# Mutating a minibinder against a GSKIP domain-containing protein

The target, a GSKIP domain-containing protein from Apocrita: MYGNRERILDAEQWKVEAQAIIDDVKSHVHDIAISEKLQSTNSSIYLNLTTLEHLRLTIQISADGFRIIGNQHDTVTDANVAETFETPYSLLDFISPQYRQSFSSALTAKLNKLEQKQ

The starting binder, 82 residues long: MSRSFYYRLIGDEEVKEYAKLAKEILEEEFGVKVNLDKPDEREEVALEALDLMLKHNYKYKDDPEAFVEFVRSIIEIVREQN

Structure prediction before any mutation:
Amino acid sequence: MYGNRERILDAEQWKVEAQAIIDDVKSHVHDIAISEKLQSTNSSIYLNLTTLEHLRLTIQISADGFRIIGNQHDTVTDANVAETFETPYSLLDFISPQYRQSFSSALTAKLNKLEQKQ
Amino acid sequence: MSRSFYYRLIGDEEVKEYAKLAKEILEEEFGVKVNLDKPDEREEVALEALDLMLKHNYKYKDDPEAFVEFVRSIIEIVREQN
């Protein structure tokens, strides 16, 4: 059986990976942090996200990707999760129009710097 | 600064392909070398732009031509503003 992927982590390694994701997107959201109430496991970790629109969500990160698991912070619903995203960027792009604007503005600003003559 | 979770999750080969395309466009359009080893001030901006472009590749998975069109469209918008 072939299936050895880089997604096999333990609970402490999930915390390290989650923090890297937080650092990567934090300037494009209102707030994002590891949930202190929903404990990480060897298979998953939970983030509390507040978008620039002030939408509050619980995000589950696992080997399967990024899943919106709650419609508030620290919340896991019994409803089936409708969609799994491959990246935090695709999740945020889907749910947060102001994330899309913030990210696009950052890229445009970098390219403007390159366009200016030296 | 820590690397993106995305790059560690999908492996180097997929990122390398899109990184090469984005690097070539940046070097051609702006005359800047995308230098991973001790970049100067302008080359650092190019590396930051490359990183942002690669995060967008999720929309263009398996469609490098669409990725190239995206990158060029953003450059065109920037040039219209200048």
């Amino acid at each position: 059986m072939y299936g050895n992927r880089e997604r096999i982590l333990d609970a402490e390694q999930w915390k390290v990976e989650a923090q890297a994701i937080i650092d990567d997107v934090k300037s494009h959201v209102h707030d994002i942090a590891i949930s202190e109430k929903l404990q990480s496991t060897n298979s998953s970790i939970y983030l509390n996200l507040t978008t620039l629109e002030h939408l509050r969500l619980t995000i589950q990160i696992s080997a399967d990707g990024f899943r919106i698991i709650g419609n508030q912070h620290d919340t896991v619903t019994d409803a089936n999760v409708a969609e799994t995203f491959e990246t935090p960027y695709s999740l945020l792009d889907f749910i947060s129009p102001q994330y899309r604007q913030s990210f696009s503005s950052a890229l445009t600003a970098k390219l403007n710097k390159l366009e200016q003559k030296q | 600064m820590s690397r993106s979770f995305y790059y560690r999750l999908i492996g180097d080969e997929e990122v390398k392909e899109y990184a090469k395309l984005a690097k070539e466009i940046l070097e051609e359009e702006f005359g800047v070398k995308v230098n991973l080893d001790k970049p100067d001030e302008r080359e650092e901006v190019a590396l930051e732009a490359l990183d942002l472009m690669l995060k967008h590749n999720y929309k263009y998975k398996d469609d490098p031509e669409a990725f190239v069109e995206f990158v060029r469209s953003i450059i065109e918008i920037v040039r219209e503003q200048n």

The site is mostly helical. On the target, Phe103, Ala106, Leu107, Leu111 and Leu114 form a hydrophobic strip edged by Lys110, Lys113 and Glu115. Nearby, Tyr89 sits among the acidic Asp24, Glu86 and Asp93. The binder has four helices, and the third supplies the most contacts.

All structures and binding effects here are computed rather than measured, and may be mistaken. Each variant is built on the best design so far and compared with it. Mutated residues are always the binder's, and their contact partners are the target's.

## 1. p.Tyr58Glu/p.Ile74Gln

Tyr58, in helix 3, lies against Tyr89, Ser90 and Asp93 and hydrogen-bonds to Asp93. Ile74, in helix 4, touches Leu107 and Leu111.

Predicted affinity is essentially unchanged, so the starting design stays. Glu58 gives up the ring's contacts and sits near the like-charged Glu86, while Gln74 keeps only Leu107. Either these losses matter little or the two mutations offset each other.

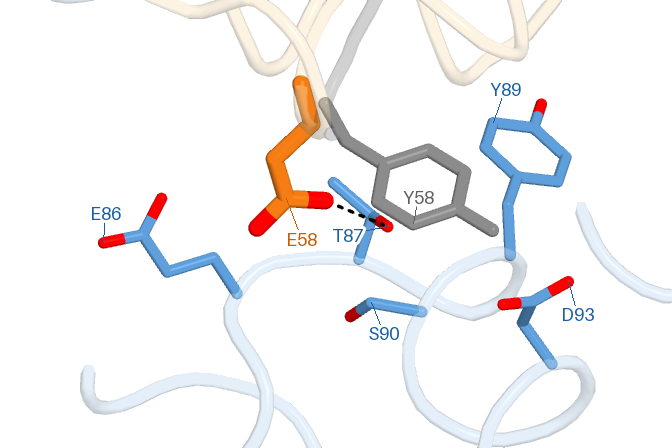
The p.Tyr58Glu site, with the old side chain gray, the new one orange, and target residues Glu86, Thr87, Tyr89, Ser90 and Asp93 blue. Only one of the repeated predictions is pictured each time, with dashes for its possible hydrogen bonds; a bond that most other predictions lack is treated as absent in the text.

## 2. p.Asp51Glu/p.Tyr58Glu

Asp51, in helix 3, sits near another negative charge, the target's Asp24. Tyr58 again gives up its place by Tyr89, Ser90 and Asp93.

Predicted affinity holds steady, and neither mutation is kept. The longer Glu51 leaves the charge conflict in place. Glu58 hydrogen-bonds to Ser90 despite nearby Glu86, and the binder's His56 gains contacts with Asp93 and Tyr99, which may compensate for the missing ring.

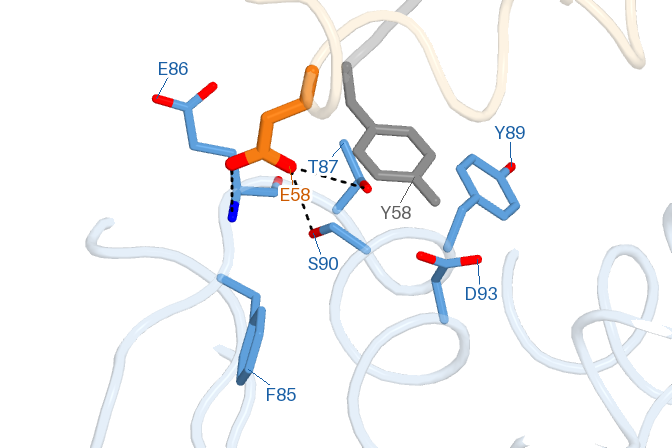
The p.Tyr58Glu site with target residues Glu86, Tyr89, Ser90 and Asp93.

## 3. p.Leu52Arg/p.Val78Leu

Leu52, in helix 3, nestles against Phe103, Ala106 and Leu107. Val78, in helix 4, meets Thr108, Leu111, Asn112 and Glu115.

Predicted affinity falls sharply, and the variant is discarded. No reliable binding arrangement emerges, so new contacts cannot be read. Burying a charge on the hydrophobic strip is a plausible cause, though the larger Leu78 could also crowd its site.

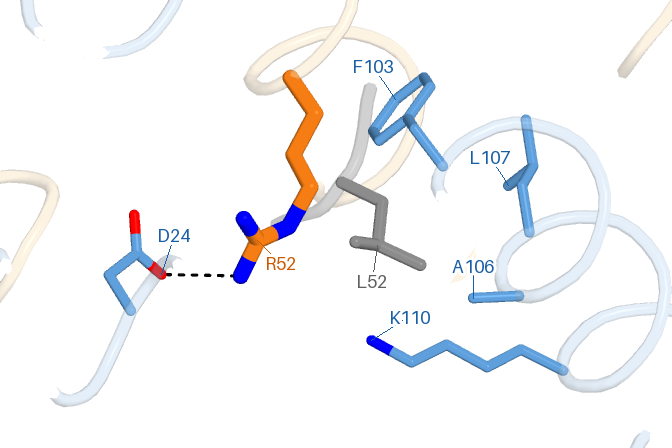
The p.Leu52Arg site with target residues Phe103, Ala106, Leu107 and Lys110.

## 4. p.Leu9Met/p.Phe30Met

Leu9, in helix 1, has no consistent partner on the target. Phe30, in helix 2, covers Leu111, Leu114 and Glu115.

The pair is expected to hurt badly and is dropped. The binder's placement becomes uncertain. A flexible methionine may be a poor substitute for a broad, rigid ring, but an effect of Met9 on the fold cannot be excluded.

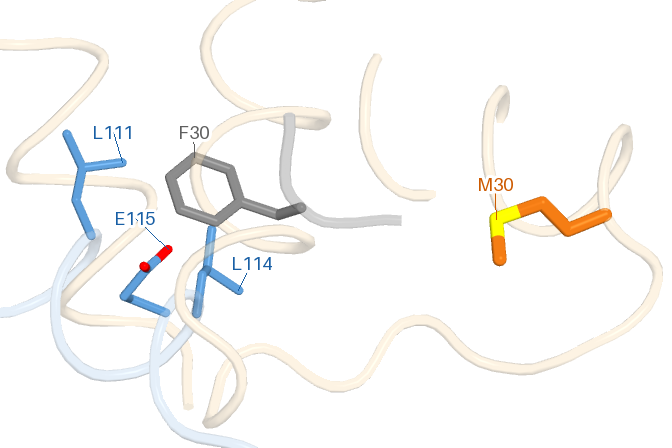
The p.Phe30Met variant overlaid on the earlier pose, with target residues Leu111, Leu114 and Glu115.

## 5. p.Tyr6Phe/p.Tyr58Glu

Tyr6, in helix 1, rests on Tyr89, a partner it shares with Tyr58.

Predicted affinity barely moves, leaving the starting design in place. Phe6 keeps Tyr89 and adds Thr87. Glu58, still near Glu86, touches and hydrogen-bonds to Thr87 and Ser90. With three different companions, glutamate at 58 has made little difference, suggesting that the tyrosine is replaceable.

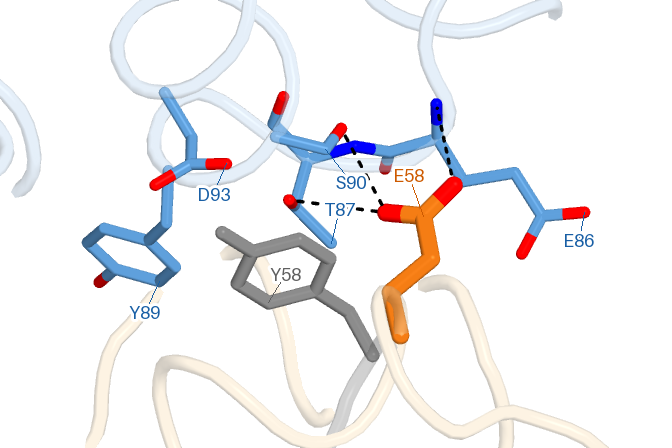
The p.Tyr58Glu site with target residues Glu86, Thr87, Tyr89, Ser90 and Asp93.

## 6. p.His56Gln/p.Ile75Val

His56, in helix 3, leans on Phe103. Ile75, in helix 4, only grazes Leu111.

Predicted affinity rises, and this becomes the best design so far. Gln56 keeps the Phe103 contact, Val75 still grazes Leu111, and the binder's Arg79 stops packing against Glu115. These contacts explain neither the gain nor which mutation supplies it.

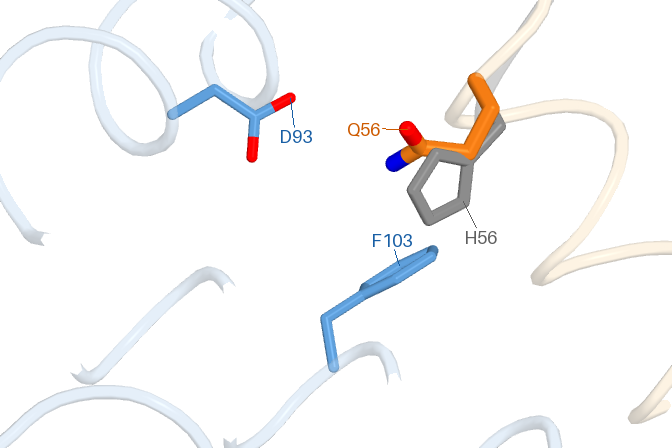
The p.His56Gln site with target residues Asp93 and Phe103.

## 7. p.Tyr6Met/p.Leu52Arg

Tyr6 contacts Tyr89, while Leu52 sits among Phe103, Ala106 and Leu107.

Predicted affinity decreases steeply, and both mutations are rejected. Met6 makes no lasting contact, and Arg52 retains only Phe103. Arginine's charged tip probably suits this nonpolar patch poorly, although losing the ring at position 6 may add to the cost.

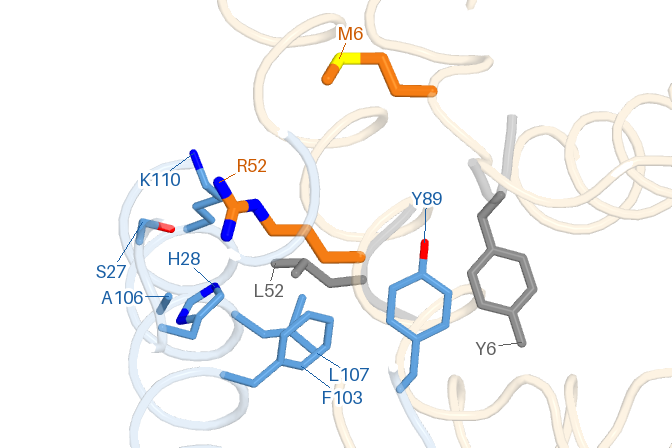
The p.Tyr6Met/p.Leu52Arg sites with target residues Tyr89, Phe103, Ala106 and Leu107.

## 8. p.Glu14Tyr/p.Val45Ala

Glu14, in helix 2, has no regular target contact. Val45, in helix 3, fits against Lys110, Lys113 and Leu114.

Predicted affinity falls, so the variant is set aside. Tyr14 finds no partner, and Ala45 loses Lys110, though the binder's Ala49 now packs against Leu111. Lysine has a long hydrocarbon stem, which valine's branches may cover better than alanine's single methyl group.

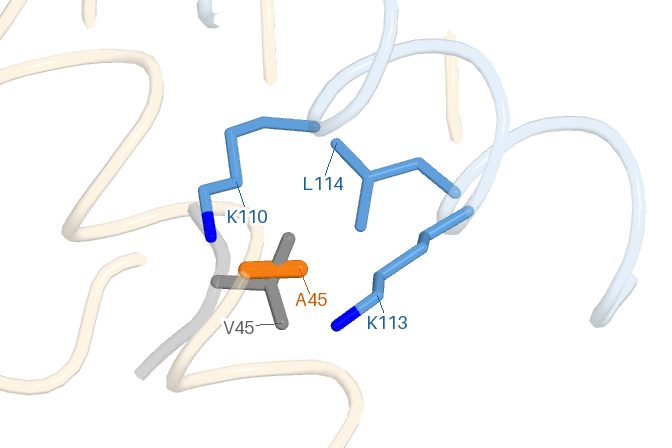
The p.Val45Ala site with target residues Lys110, Lys113 and Leu114.

## 9. p.Phe5Val/p.Phe30Thr

Phe5, in helix 1, touches the target's Ile21 and Pro88. Phe30 spans Leu111, Leu114 and Glu115.

This combination is expected to hurt severely and goes no further. The complex cannot be modelled with confidence. Shrinking two aromatic side chains probably removes too much nonpolar surface, but their separate shares are unknown.

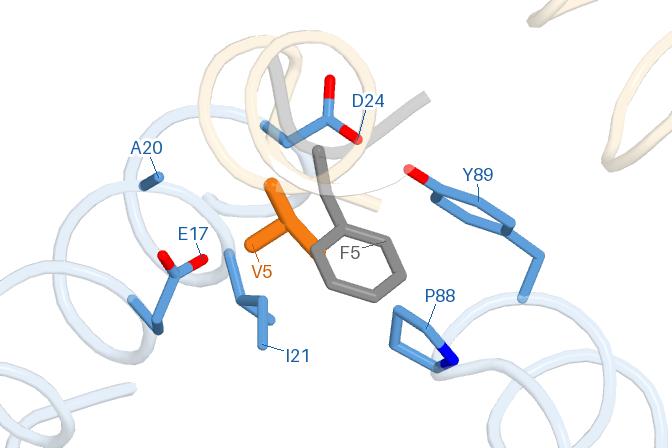
The p.Phe5Val variant overlaid on the earlier pose, with target residues Ala20, Ile21, Pro88 and Tyr89.

## 10. p.Glu17Lys/p.Asn57Met

Neither the binder's Glu17, in helix 2, nor Asn57, in helix 3, is in steady contact with the target.

Predicted affinity increases, and both mutations are carried forward. The new side chains also lack steady partners. Elsewhere, the binder's Lys55 gains a hydrogen bond to the backbone of the target's Asp24, and Tyr58 stops packing against Asp93. The benefit may be indirect, through a small shift in how helix 3 sits.

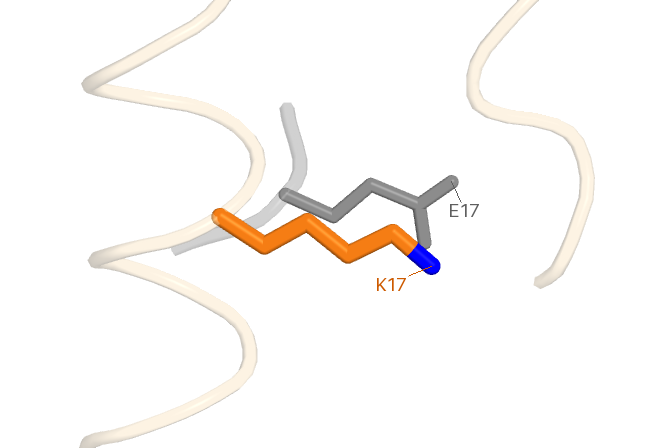
The p.Glu17Lys site, with no target residue close enough to be drawn.

## 11. p.Ala49Val/p.Gln56Gly

Ala49, in helix 3, lightly brushes Leu107, Lys110 and Leu111. Gln56 rests on Phe103.

Predicted affinity falls a long way, and the pair is not kept. Val49 presses against Lys110 and Leu111, while Gly56 hardly reaches Phe103. The binder's Lys59 and Phe70 gain contacts, but its Val45 loses Lys110 and its Met53 loses Leu107 and Leu111. Valine may prop the surfaces apart, and glycine may loosen the helix.

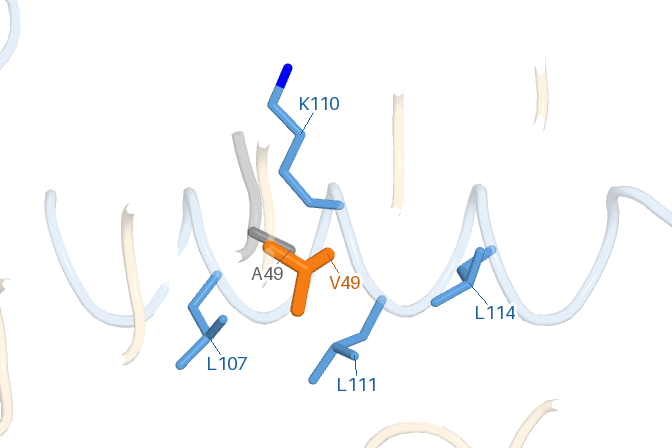
The p.Ala49Val site with target residues Leu107, Lys110, Leu111 and Leu114.

## 12. p.Glu41Gln/p.Ile74Ala

Glu41, in helix 3, has no steady partner. Ile74 lies against Leu107 and Leu111.

Predicted affinity stays level, so variant 10 remains the best design so far. Gln41 is likewise unengaged. Ala74 scarcely reaches either leucine, but the binder's Phe70 picks up Leu107. Position 74 apparently does not need a large hydrophobic side chain.

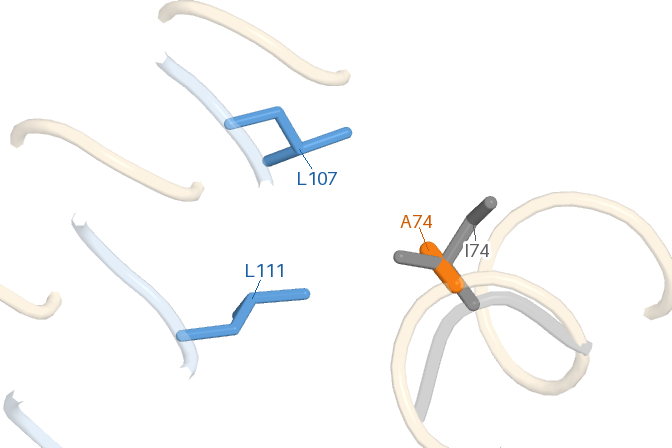
The p.Ile74Ala site with target residues Leu107 and Leu111.

## 13. p.Val45Phe/p.Glu48Gln

Val45 contacts Lys110, Lys113 and Leu114. Glu48, one helical turn along, lies against Lys110 and forms a salt bridge with it.

Predicted affinity decreases, and the variant is dropped. Phe45 loses Lys110, as alanine did, and the binder's Ala49 again gains Leu111. Gln48 still touches Lys110 but trades the salt bridge for a hydrogen bond. A poorer fit, the lost charge pair, or both could be responsible.

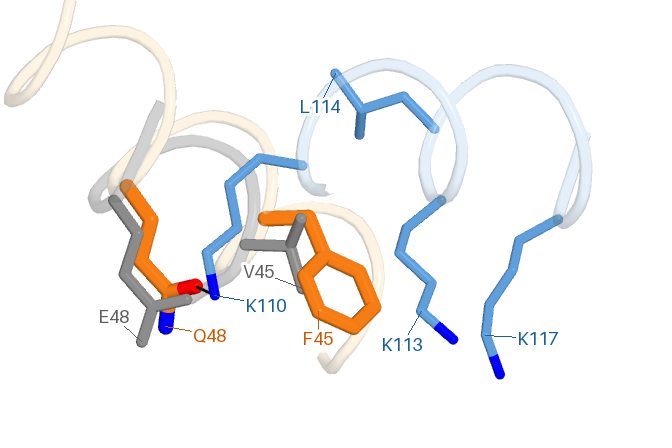
The p.Val45Phe/p.Glu48Gln sites with target residues Lys110, Lys113 and Leu114.

## 14. p.Phe30Tyr/p.Arg79Gln

Phe30 covers Leu111, Leu114 and Glu115. Arg79, in helix 4, touches Glu115 and forms a salt bridge with it.

There is no clear change in predicted affinity, and neither mutation is adopted. Tyr30 preserves all three contacts, while Gln79 only skims Glu115. Alongside the methionine and threonine variants, this suggests that the ring at 30 matters more than the salt bridge at 79.

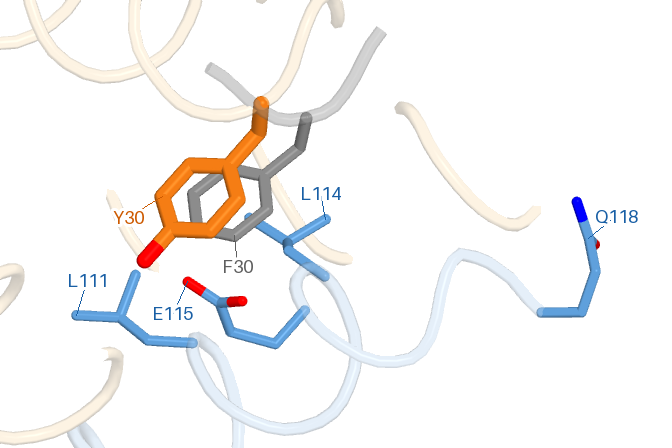
The p.Phe30Tyr site with target residues Leu111, Leu114 and Glu115.

## 15. p.Val45Ala/p.Gln56Arg

Val45 sits against Lys110, Lys113 and Leu114, and Gln56 against Phe103.

Together the mutations are expected to hurt greatly, and they are discarded. Ala45 again loses Lys110 as the binder's Ala49 gains Leu111. Arg56 keeps Phe103 and forms a salt bridge with Asp93, but the binder's Lys55 loses its hydrogen bond to the target's Asp24 backbone. The new charge pair appears unable to offset these disturbances along helix 3.

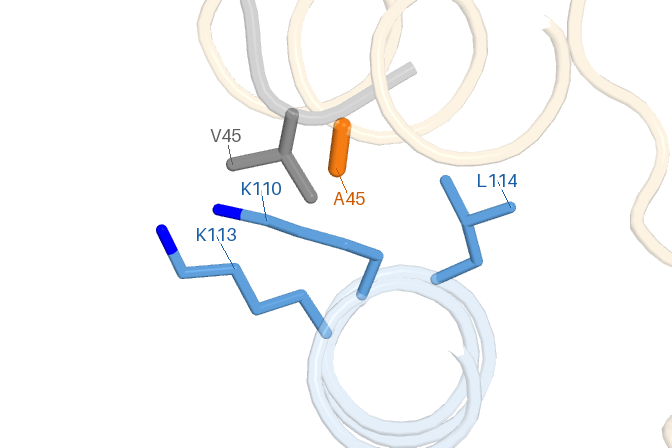
The p.Val45Ala site with target residues Lys110, Lys113 and Leu114.

## 16. p.Leu52Arg/p.Tyr58Leu

Leu52 contacts Phe103, Ala106 and Leu107. Tyr58 touches Tyr89 and Ser90 and hydrogen-bonds to Asp93.

Predicted affinity falls steeply, and the pair is rejected. Arg52 reaches Phe103, Leu107 and Lys110, bringing two positive charges together, while Leu58 touches only Thr87. The binder's Lys55 again loses its backbone hydrogen bond, though its Gln81 gains a bond to Asn112. Arg52 is the likelier cause, since all three variants carrying it fare much worse.

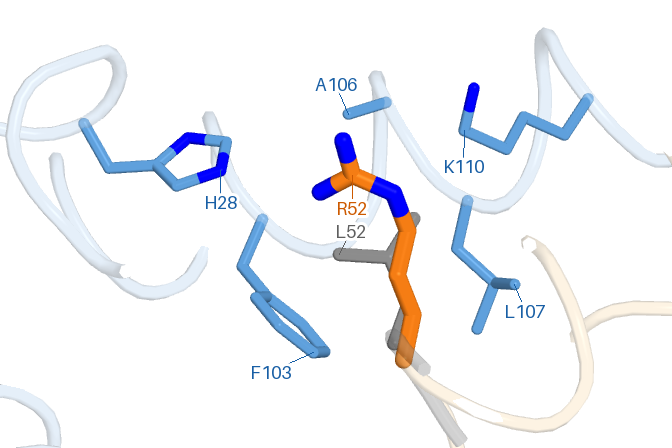
The p.Leu52Arg site with target residues Phe103, Ala106, Leu107 and Lys110.

## 17. p.Arg8Lys/p.Lys55Met

Arg8, in helix 1, forms a salt bridge with the target's Glu17. Lys55, in helix 3, holds the target's Asp24 by a salt bridge and a backbone hydrogen bond, and lies against Tyr89 and Phe103.

Predicted affinity decreases, so neither mutation is retained. Lys8 only brushes the target's Val16, Glu17 and Ala20. Met55 touches Asp24, Tyr89 and Phe103 but makes no polar bonds. Losing two salt bridges probably outweighs the accompanying relief of repulsion between the binder's Asp51 and Asp24.

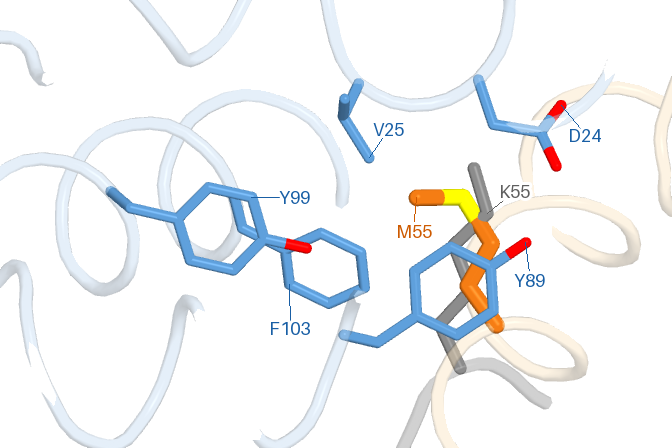
The p.Lys55Met site with target residues Asp24, Tyr89 and Phe103.

## 18. p.Ile10Thr/p.Ile74Gln

Ile10, in helix 1, makes no consistent target contact. Ile74 touches Leu107 and Leu111.

Predicted affinity rises, and both mutations are kept. Thr10 has no steady partner, and Gln74 retains only Leu107, so the contacts do not account for the gain. Gln74 brought no net change in variant 1, which leaves room for a role for Thr10 or the mutations adopted since.

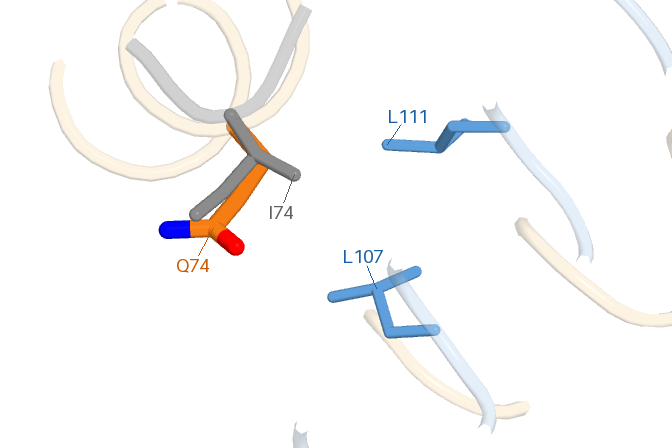
The p.Ile74Gln site with target residues Leu107 and Leu111.

## The resulting design

Variant 18 is the best overall, with a confidently modelled interface and predicted affinity far above the start. It carries p.Ile10Thr/p.Glu17Lys/p.His56Gln/p.Asn57Met/p.Ile74Gln/p.Ile75Val.

Its sequence: MSRSFYYRLTGDEEVKKYAKLAKEILEEEFGVKVNLDKPDEREEVALEALDLMLKQMYKYKDDPEAFVEFVRSQVEIVREQN

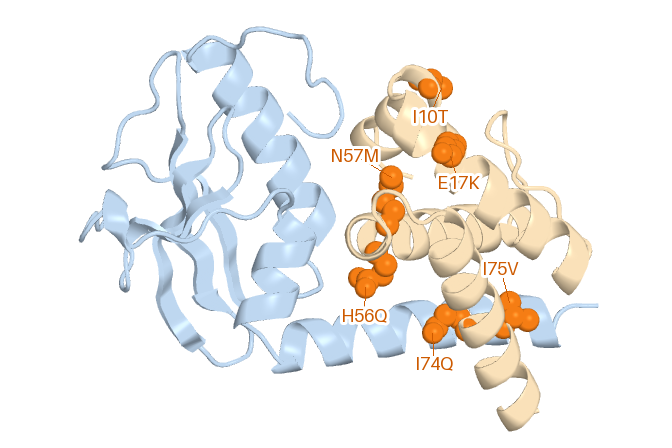
The final complex, with the target pale blue, the binder pale orange, and side chains that differ from the start as orange spheres.

## What this target wants from a binder

Because every variant pairs two mutations, preferences at single positions are inferences. The predictions favor close nonpolar coverage of the target's strip from Phe103 to Leu114. On the binder, that means leucine at 52, an aromatic ring at 30, valine at 45 and a small alanine at 49. Met53 and Val78 also cover the strip, though neither is tested alone.

Around the edges, the predictions favor complementary charges: binder Glu48 against target Lys110, and binder Lys55 and Arg8 against acidic residues, both pairing with the target's Asp24 in the final model. An uncharged glutamine suits binder position 56, beside the target's Phe103. Positions 58, 74 and 79 appear more tolerant, and the gains come from pairs that leave the main hydrophobic anchors intact.

The binder changes to avoid, on these predictions, are arginine at 52, losing the ring at 30, shrinking or enlarging Val45, crowding position 49, glycine or arginine at 56, and removing the charges at 48 and 55.